Mutating a minibinder against a DUF4252 protein

The binder covers a surface of strands and adjoining loops on a DUF4252 domain-containing protein from Flavobacteriales, where lysines mingle with small polar and hydrophobic side chains.

Target sequence: MRTLLTTFAFLLISALSFGQIEFDKIYASPSEDGATQYLRIYEDGLVLMVATKDDISQVKEYFTKESEGKTGVVLYKSQSKIKEGKKASFVLENDGNKINCIAQGMGTTLTLVMMSPTMGKQQKDFKVIE

Starting binder, 86 residues: SEEEFFDIIDDLEAEGYNIASMEAAEDVNGGWLVLLQFLTKDGKKEKYYLYYSKVENDELDITYQGIFDDKKEALKAFEEVKKELQ

Predicted structure:
């Protein structure tokens, strides 16, 4: 299967590239309580996360590198920049609270495992919305 | 390295082990010392992966510290590595 069949090689290369974590996108994962989790990965690999019932238009006002969020909304930011690939590890932080994250791209979906001493392990699937 | 980290997780998953919990985690010397529990699907077998992560030059640097079959051994190693890092 390493041979360069025109259609198969192109499809295999596309399938191997399929599931890359998408940069410069906003991901969303709906929650049971009517909130939505948003995940944003900048071109340079900085990661933001927020969970909110706010409308996406409101979220865009504070879901930026430069923002501190707003009252009642906790904005998490990574301390490191992730690299291109299907998998990434990073730590999200807000005010000393840390969430250890493992992300894996799965087509247009990103699976995120989130772990902290207080919340334990949670796993959610995010879809690109913009 | 992050590559080694994922290679280890992939190897554990190939043996039927999946991340089940974060057994211990602590801020040590500017980094994050983490002990992950892995379980088989039936919950009958367990493994523990100890690693230290620290941000250096805007990148997450992950250092292998050990893999253990026994929880008590893993927690002892966590405390020993914590002392070494301080």
């Amino acid at each position: 299967m390493r041979t360069l069949l025109t259609t198969f090689a192109f499809l295999l290369i596309s399938a191997l590239s399929f599931g890359q974590i998408e940069f410069d996108k906003i991901y969303a994962s709906p929650s049971e309580d009517g909130a939505t989790q948003y995940l944003r990965i900048y071109e340079d690999g900085l990661v933001l996360m927020v969970a909110t019932k706010d409308d996406i238009s409101q979220v865009k006002e504070y879901f930026t590198k430069e923002s501190e969020g707003k009252t009642g909304v906790v904005l998490y930011k990574s301390q490191s920049k992730i690299k291109e690939g299907k998998k990434a590890s990073f730590v999200l932080e807000n005010d000393g609270n840390k969430i250890n994250c493992i992300a894996q791209g799965m087509g247009t979906t990103l699976t995120l495992v989130m772990m902290s001493p207080t919340m334990g392990k949670q796993q959610k699937d995010f879809k690109v919305i913009e | 390295s992050e590559e080694e980290f994922f290679d280890i997780i992939d190897d554990l998953e190939a043996e039927g082990y999946n991340i089940a919990s974060m057994e211990a985690a602590e801020d040590v010397n500017g980094g994050w010392l983490v002990l992950l529990q892995f379980l088989t699907k039936d919950g009958k077998k367990e493994k523990y992966y100890l690693y230290y992560s620290k941000v250096e030059n805007d990148e997450l640097d992950i250092t292998y510290q050990g893999i253990f079959d026994d929880k008590k051994e893993a927690l002892k190693a966590f405390e020993e590595v914590k002392k070494e890092l301080q």

All structures and binding outcomes here are computed, and none is measured. Each mutant is built from, and compared with, the incumbent, the best binder so far.

At the start, the binder's first helix lies over target Lys87, Ala88, Ser89 and Ile102. Its strands and a loop meet the target around Gln79 to Lys83, Lys98 to Asn100 and Met115 to Lys121.

1. What does F6V do in the binder's first helix? Prediction: It greatly destabilizes the complex. Phe6 rests against target Lys87, Ala88, Ser89 and Ile102, whereas valine reaches only Lys87. Binder Glu13 gains a salt bridge to that lysine, but valine is probably too small to fill the space. The starting design stays.

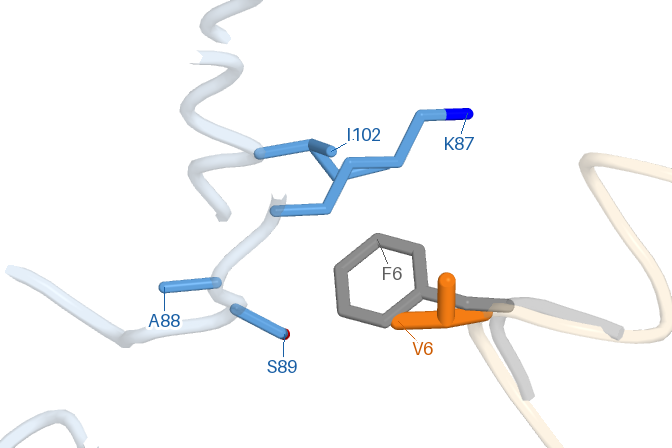
F6V beside target Lys87, Ala88, Ser89 and Ile102, with the old side chain gray, the new one orange and target residues blue. These views use one predicted model apiece and draw its polar contacts as dashes; a bond that most other predictions lack is treated as absent in the text.

2. How do E2H, W32D and V55N fare together? Prediction: This mutant is much less likely to bind, by the model, and is dropped. It has no reliable placement on the target. In the incumbent, Glu2 hydrogen-bonds to the backbone of target Ser89, Trp32 lies against target Lys98 and Pro117, and Val55 against target Gln79 and Ser80. Losing nonpolar surface may hurt, but no single mutation can be blamed.

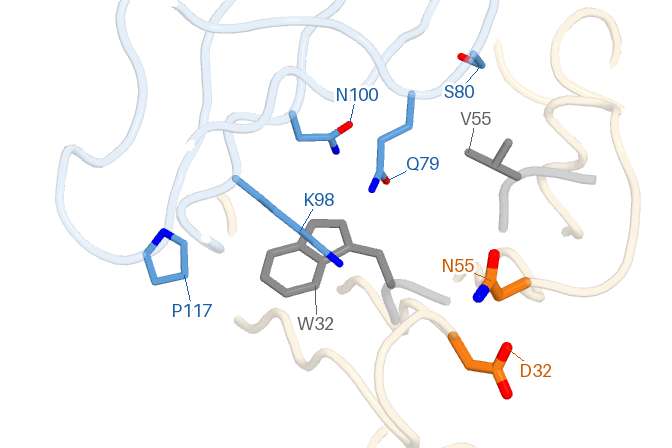
V55N and W32D, laid onto the earlier pose, near target Gln79, Ser80, Lys98 and Pro117.

3. What comes of combining E2Q, F6L and E59D? Prediction: Affinity is expected to rise, and all three are carried forward. Gln2 keeps the hydrogen bond to target Ser89 and adds packing there. Leu6 covers target Lys87 and Ala88, less than phenylalanine does, and the shorter Asp59, in the fourth strand, still pairs with target Lys83. Binder Glu13, Ile19 and Trp32 gain contacts with target Lys87, Met115 and Val91, respectively. The credit belongs to the set.

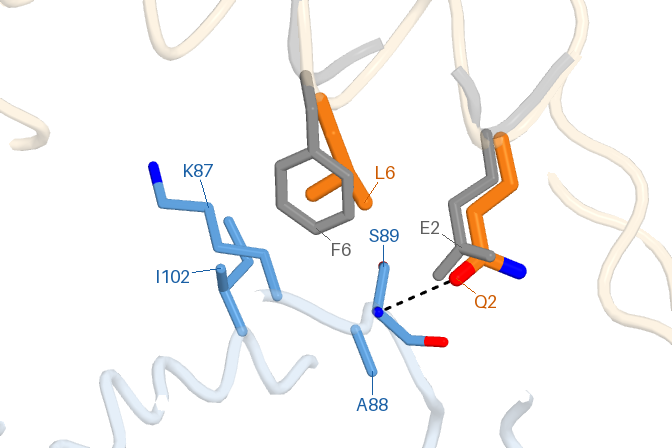
F6L and E2Q beside target Lys87, Ala88, Ser89 and Ile102.

4. Does the loop mutation D58S matter? Prediction: Binding is about unchanged, and Asp58 stays. Serine gives up packing against target Lys81 but keeps the backbone-to-backbone hydrogen bond with it, which needs no particular side chain.

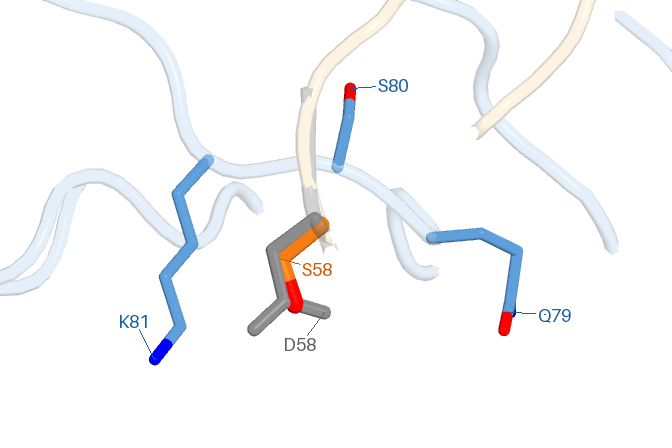
D58S beside target Gln79, Ser80 and Lys81.

5. What about L6I, a swap between isomers? Prediction: Affinity is expected to hold level, so leucine remains. Ile6 touches target Lys87 but not Ala88, while binder Gln2 loses target Ser89 and binder Val55 loses target Ser80. Valine also reaches only Lys87, so the contacts alone do not explain their different outcomes; isoleucine's extra bulk may help.

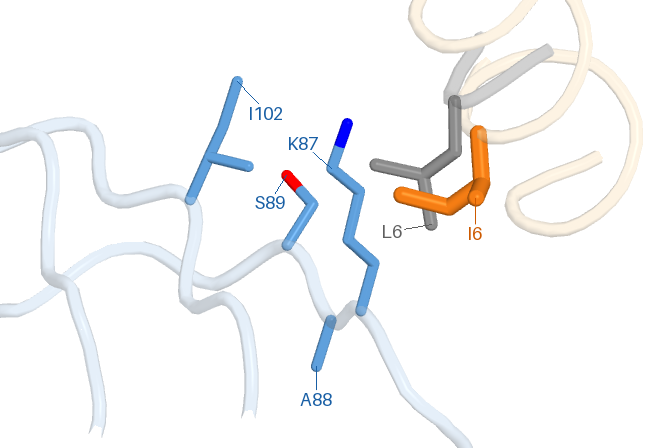
L6I beside target Lys87, Ala88, Ser89 and Ile102.

6. What happens with L6Q, A20D and I62L? Prediction: The mutant binds far more weakly and is set aside. The binder shifts, with Gln6 hydrogen-bonding to the backbone of target Glu84 and Lys87. Binder Gln2 trades target Ser89 for Lys83, and binder Ile19 leaves target Met115. In the strands, Asp20 only grazes the target, while Leu62 settles against target Ser89. A polar residue 6 may draw the helix out of place, though it is not tested alone.

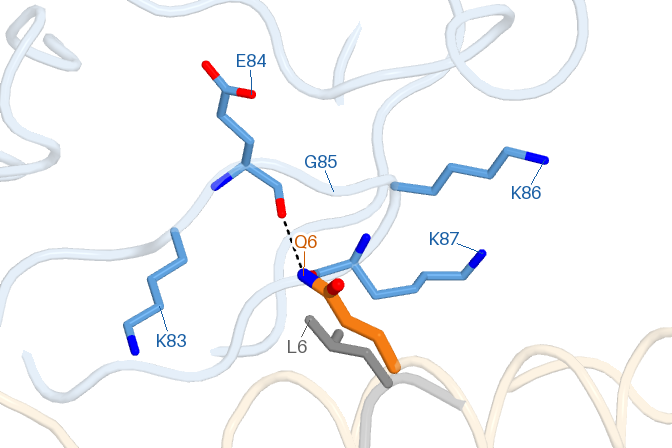
L6Q near target Lys83, Glu84 and Lys87, with the old binder laid onto the new pose.

7. What is the effect of Q2L, D59L and L60F? Prediction: Binding becomes much less likely, and the incumbent stands. No dependable pose emerges. Leucines cannot supply Gln2's hydrogen bond to target Ser89 or Asp59's salt bridge to target Lys83, and a larger ring replaces Leu60, which sits on target Ser89, Phe90 and Val91. Any of these could contribute.

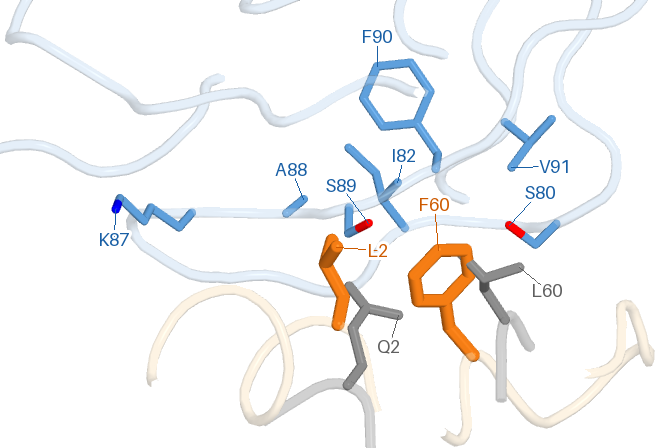
L60F and Q2L, laid onto the earlier pose, near target Ser80, Ser89, Phe90 and Val91.

8. And L60F alone, in the fourth strand? Prediction: It strongly destabilizes the complex, so Leu60 stays. Phenylalanine keeps target Ser89, Phe90 and Val91 and also reaches Ser80, which binder Val55 now loses. The ring may crowd a space that fits leucine. This mutation could by itself account for the previous result.

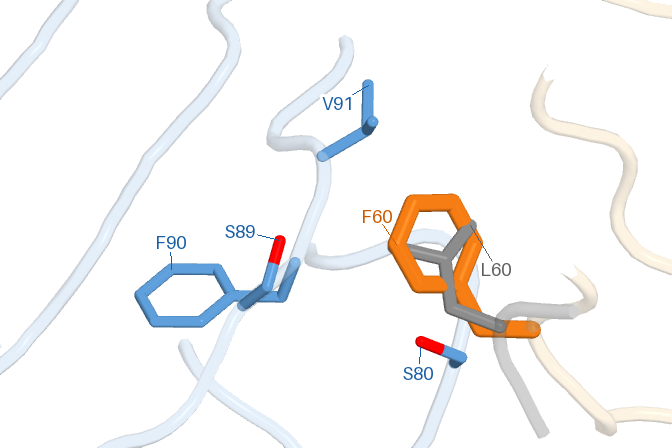
L60F beside target Ser80, Ser89, Phe90 and Val91.

9. How does Q2I play out at the start of the helix? Prediction: The mutant binds about as tightly as the incumbent and is not adopted. Isoleucine cannot form glutamine's hydrogen bond and only brushes target Ser89, which binder Leu60 also stops touching. That hydrogen bond appears dispensable.

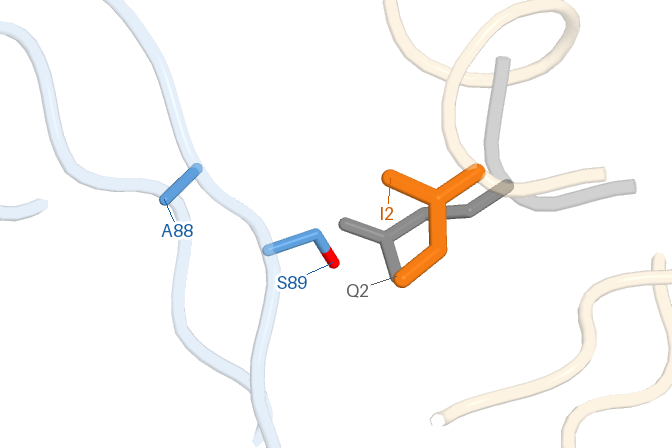
Q2I beside target Ala88 and Ser89.

10. What does lengthening the loop's acid with D58E do? Prediction: There is no appreciable change in affinity, and aspartate is retained. Glu58 keeps the backbone hydrogen bond and packing with target Lys81 and adds a salt bridge to it. Such a pair may gain little if water competes for both charges.

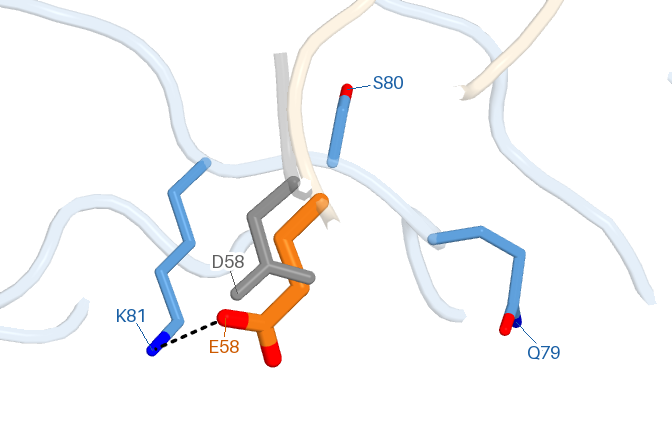
D58E beside target Gln79, Ser80 and Lys81.

11. What follows from V55L in the third strand? Prediction: Affinity is expected to fall sharply, and valine stays. Leucine still touches target Gln79 and Ser80, but binder Gln2 loses target Ser89 and binder Met22 loses target Asn100. Gln2's loss is tolerated in other mutants, so the contacts explain little. Compact, beta-branched valine may simply seat this strand better.

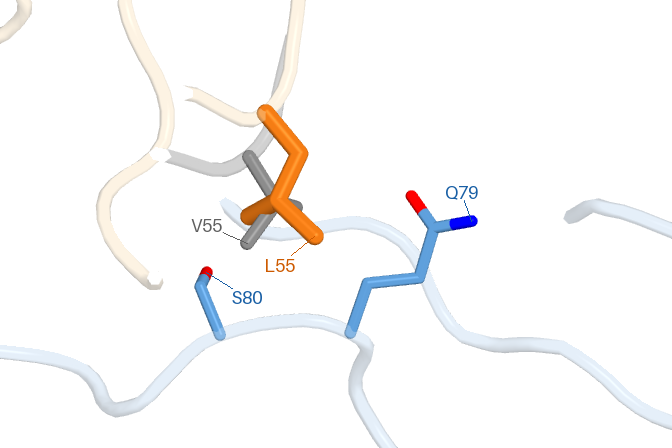
V55L beside target Gln79 and Ser80.

12. How do L6Q, S53N and V55L behave as a group? Prediction: The complex is greatly destabilized, and none is kept. Asn53, in the third strand, gains a hydrogen bond to target Ser89, while Leu55 touches target Ser80 but not Gln79. Gln6 meets target Gly85 and the backbone of Lys87, and the binder shifts much as in mutant 6. The shared L6Q is a plausible cause of the shift, but V55L is already costly alone.

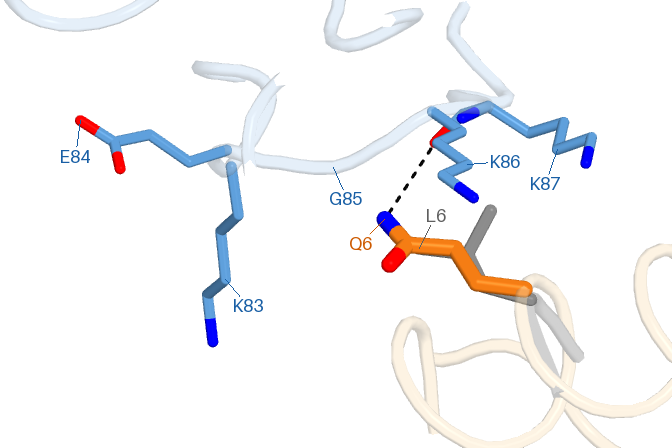
L6Q near target Lys83, Gly85 and Lys87, with the old binder laid onto the new pose.

13. What does W32Q do in the second strand? Prediction: The mutant binds more tightly and becomes the incumbent. Tryptophan spreads over target Val91, Lys98, Ile99, Asn100 and Pro117; glutamine instead hydrogen-bonds to Asn100, which binder Tyr51 releases. Binder Ala25 now meets target Pro117. A slimmer, neutral amide may suit this partly polar patch and let the neighboring strand approach.

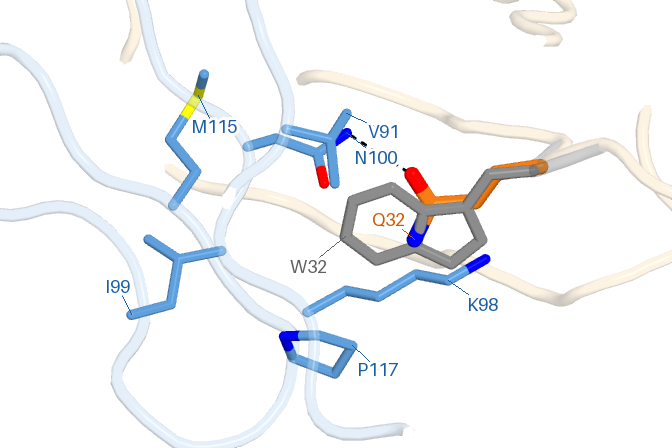
W32Q beside target Val91, Lys98, Asn100 and Pro117.

14. Does M22N in the first strand make a difference? Prediction: Stability is essentially the same, and methionine remains. Asparagine loses target Asn100 but still lies against Met115, Ser116 and Pro117, so a long hydrophobic side chain seems unnecessary here.

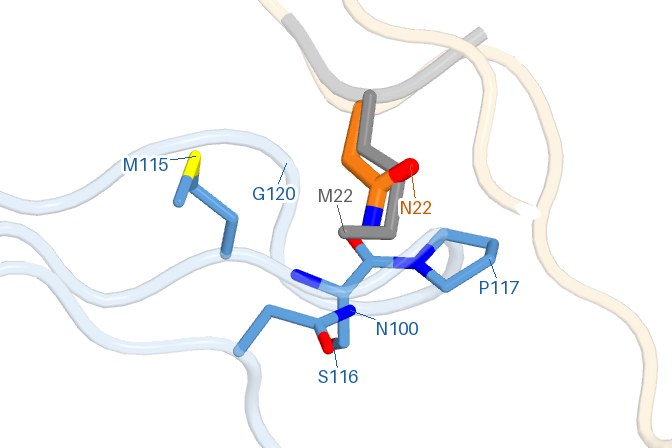
M22N beside target Asn100, Met115, Ser116 and Pro117.

15. What about E13L, farther along the helix? Prediction: Affinity is expected to stay much as it is, and Glu13 is kept. The salt bridge to target Lys87 disappears, and leucine finds no lasting partner. Binder Asp10 also pairs with that lysine, perhaps making Glu13 redundant.

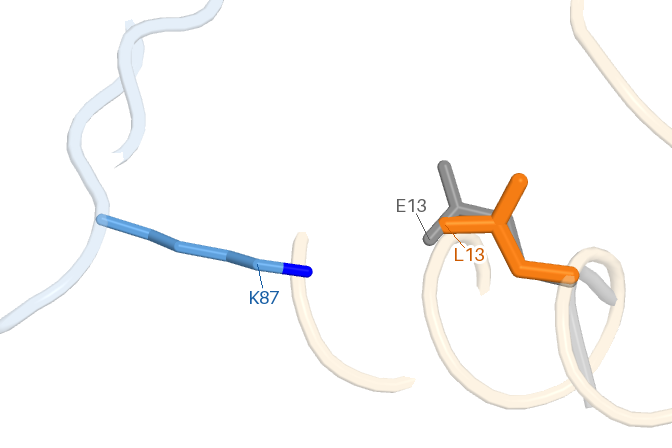
E13L beside target Lys87.

16. What do Q2E, S53Q and D69K do together? Prediction: The mutant is about equally likely to bind, so the incumbent holds. Glu2 engages target Ser89 as glutamine does. Gln53 only skims target Ser89, Val91 and Asn100, and loop position 69 makes no persistent contact with either charge. Binder Leu60 loses target Phe90 and Val91 without an evident net cost.

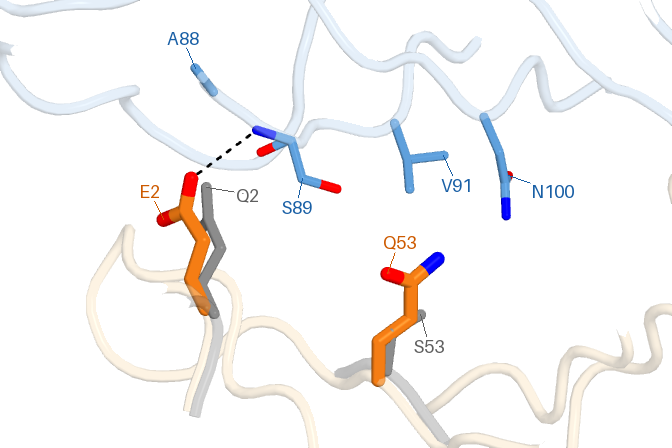
Q2E and S53Q beside target Ala88, Ser89, Val91 and Asn100.

17. How does Q65K in the fourth strand fare? Prediction: Binding is effectively unaltered, and glutamine stays. Neither side chain keeps in touch with the target, which probably explains why the added charge matters so little.

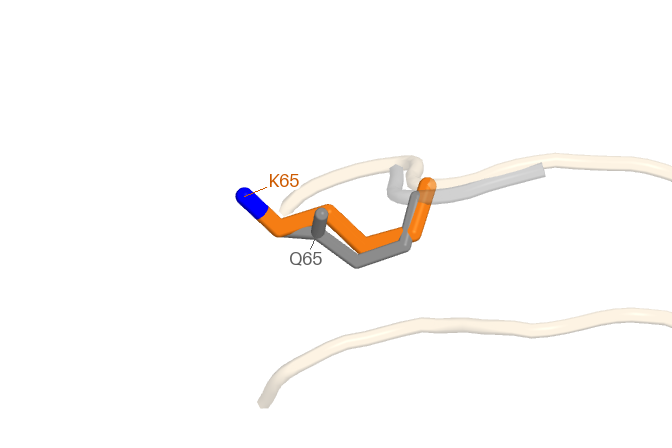
Q65K, with no target residue close enough to be drawn.

The best design overall is mutant 13, carrying E2Q, F6L, W32Q and E59D. It is predicted to bind far more tightly than the starting design, with a confidently modelled interface.

Final binder: SQEEFLDIIDDLEAEGYNIASMEAAEDVNGGQLVLLQFLTKDGKKEKYYLYYSKVENDDLDITYQGIFDDKKEALKAFEEVKKELQ

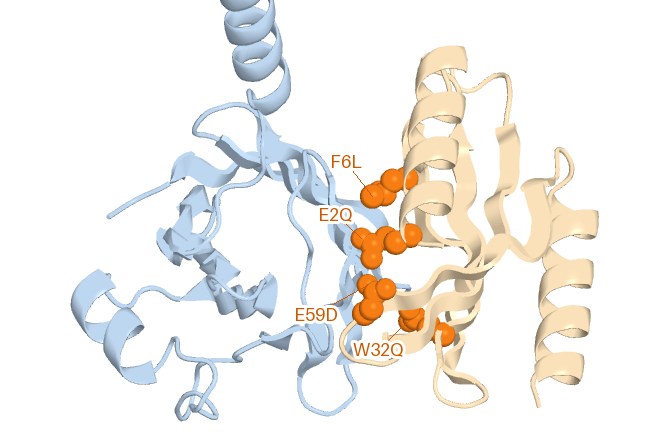
The final complex, with the target pale blue, the binder pale orange and side chains that differ from the start as orange spheres.

What does this target want from a binder? The predictions favor well-fitted hydrophobic side chains: leucine or isoleucine at binder position 6 against target Lys87, valine at 55 against target Gln79 and Ser80, and leucine at 60 over target Ser89 to Val91. At 32 they favor glutamine, hydrogen-bonded to target Asn100, over tryptophan.

Binder Phe5 on target Ser89 and Ile102, Ile19 and Leu36 on target Met115, and Asp10 and Asp27 paired with target Lys87 and Lys98 also carry the modelled interface, though none is varied. Binder positions 2, 13, 22, 58 and 65 tolerate changes in chemistry, and adding or removing a salt bridge at 58 or 13 has little predicted effect.

The predictions argue against shrinking residue 6 to valine, enlarging 55 to leucine or 60 to phenylalanine and, less certainly, placing glutamine at 6. Here they reward fit more than added contact.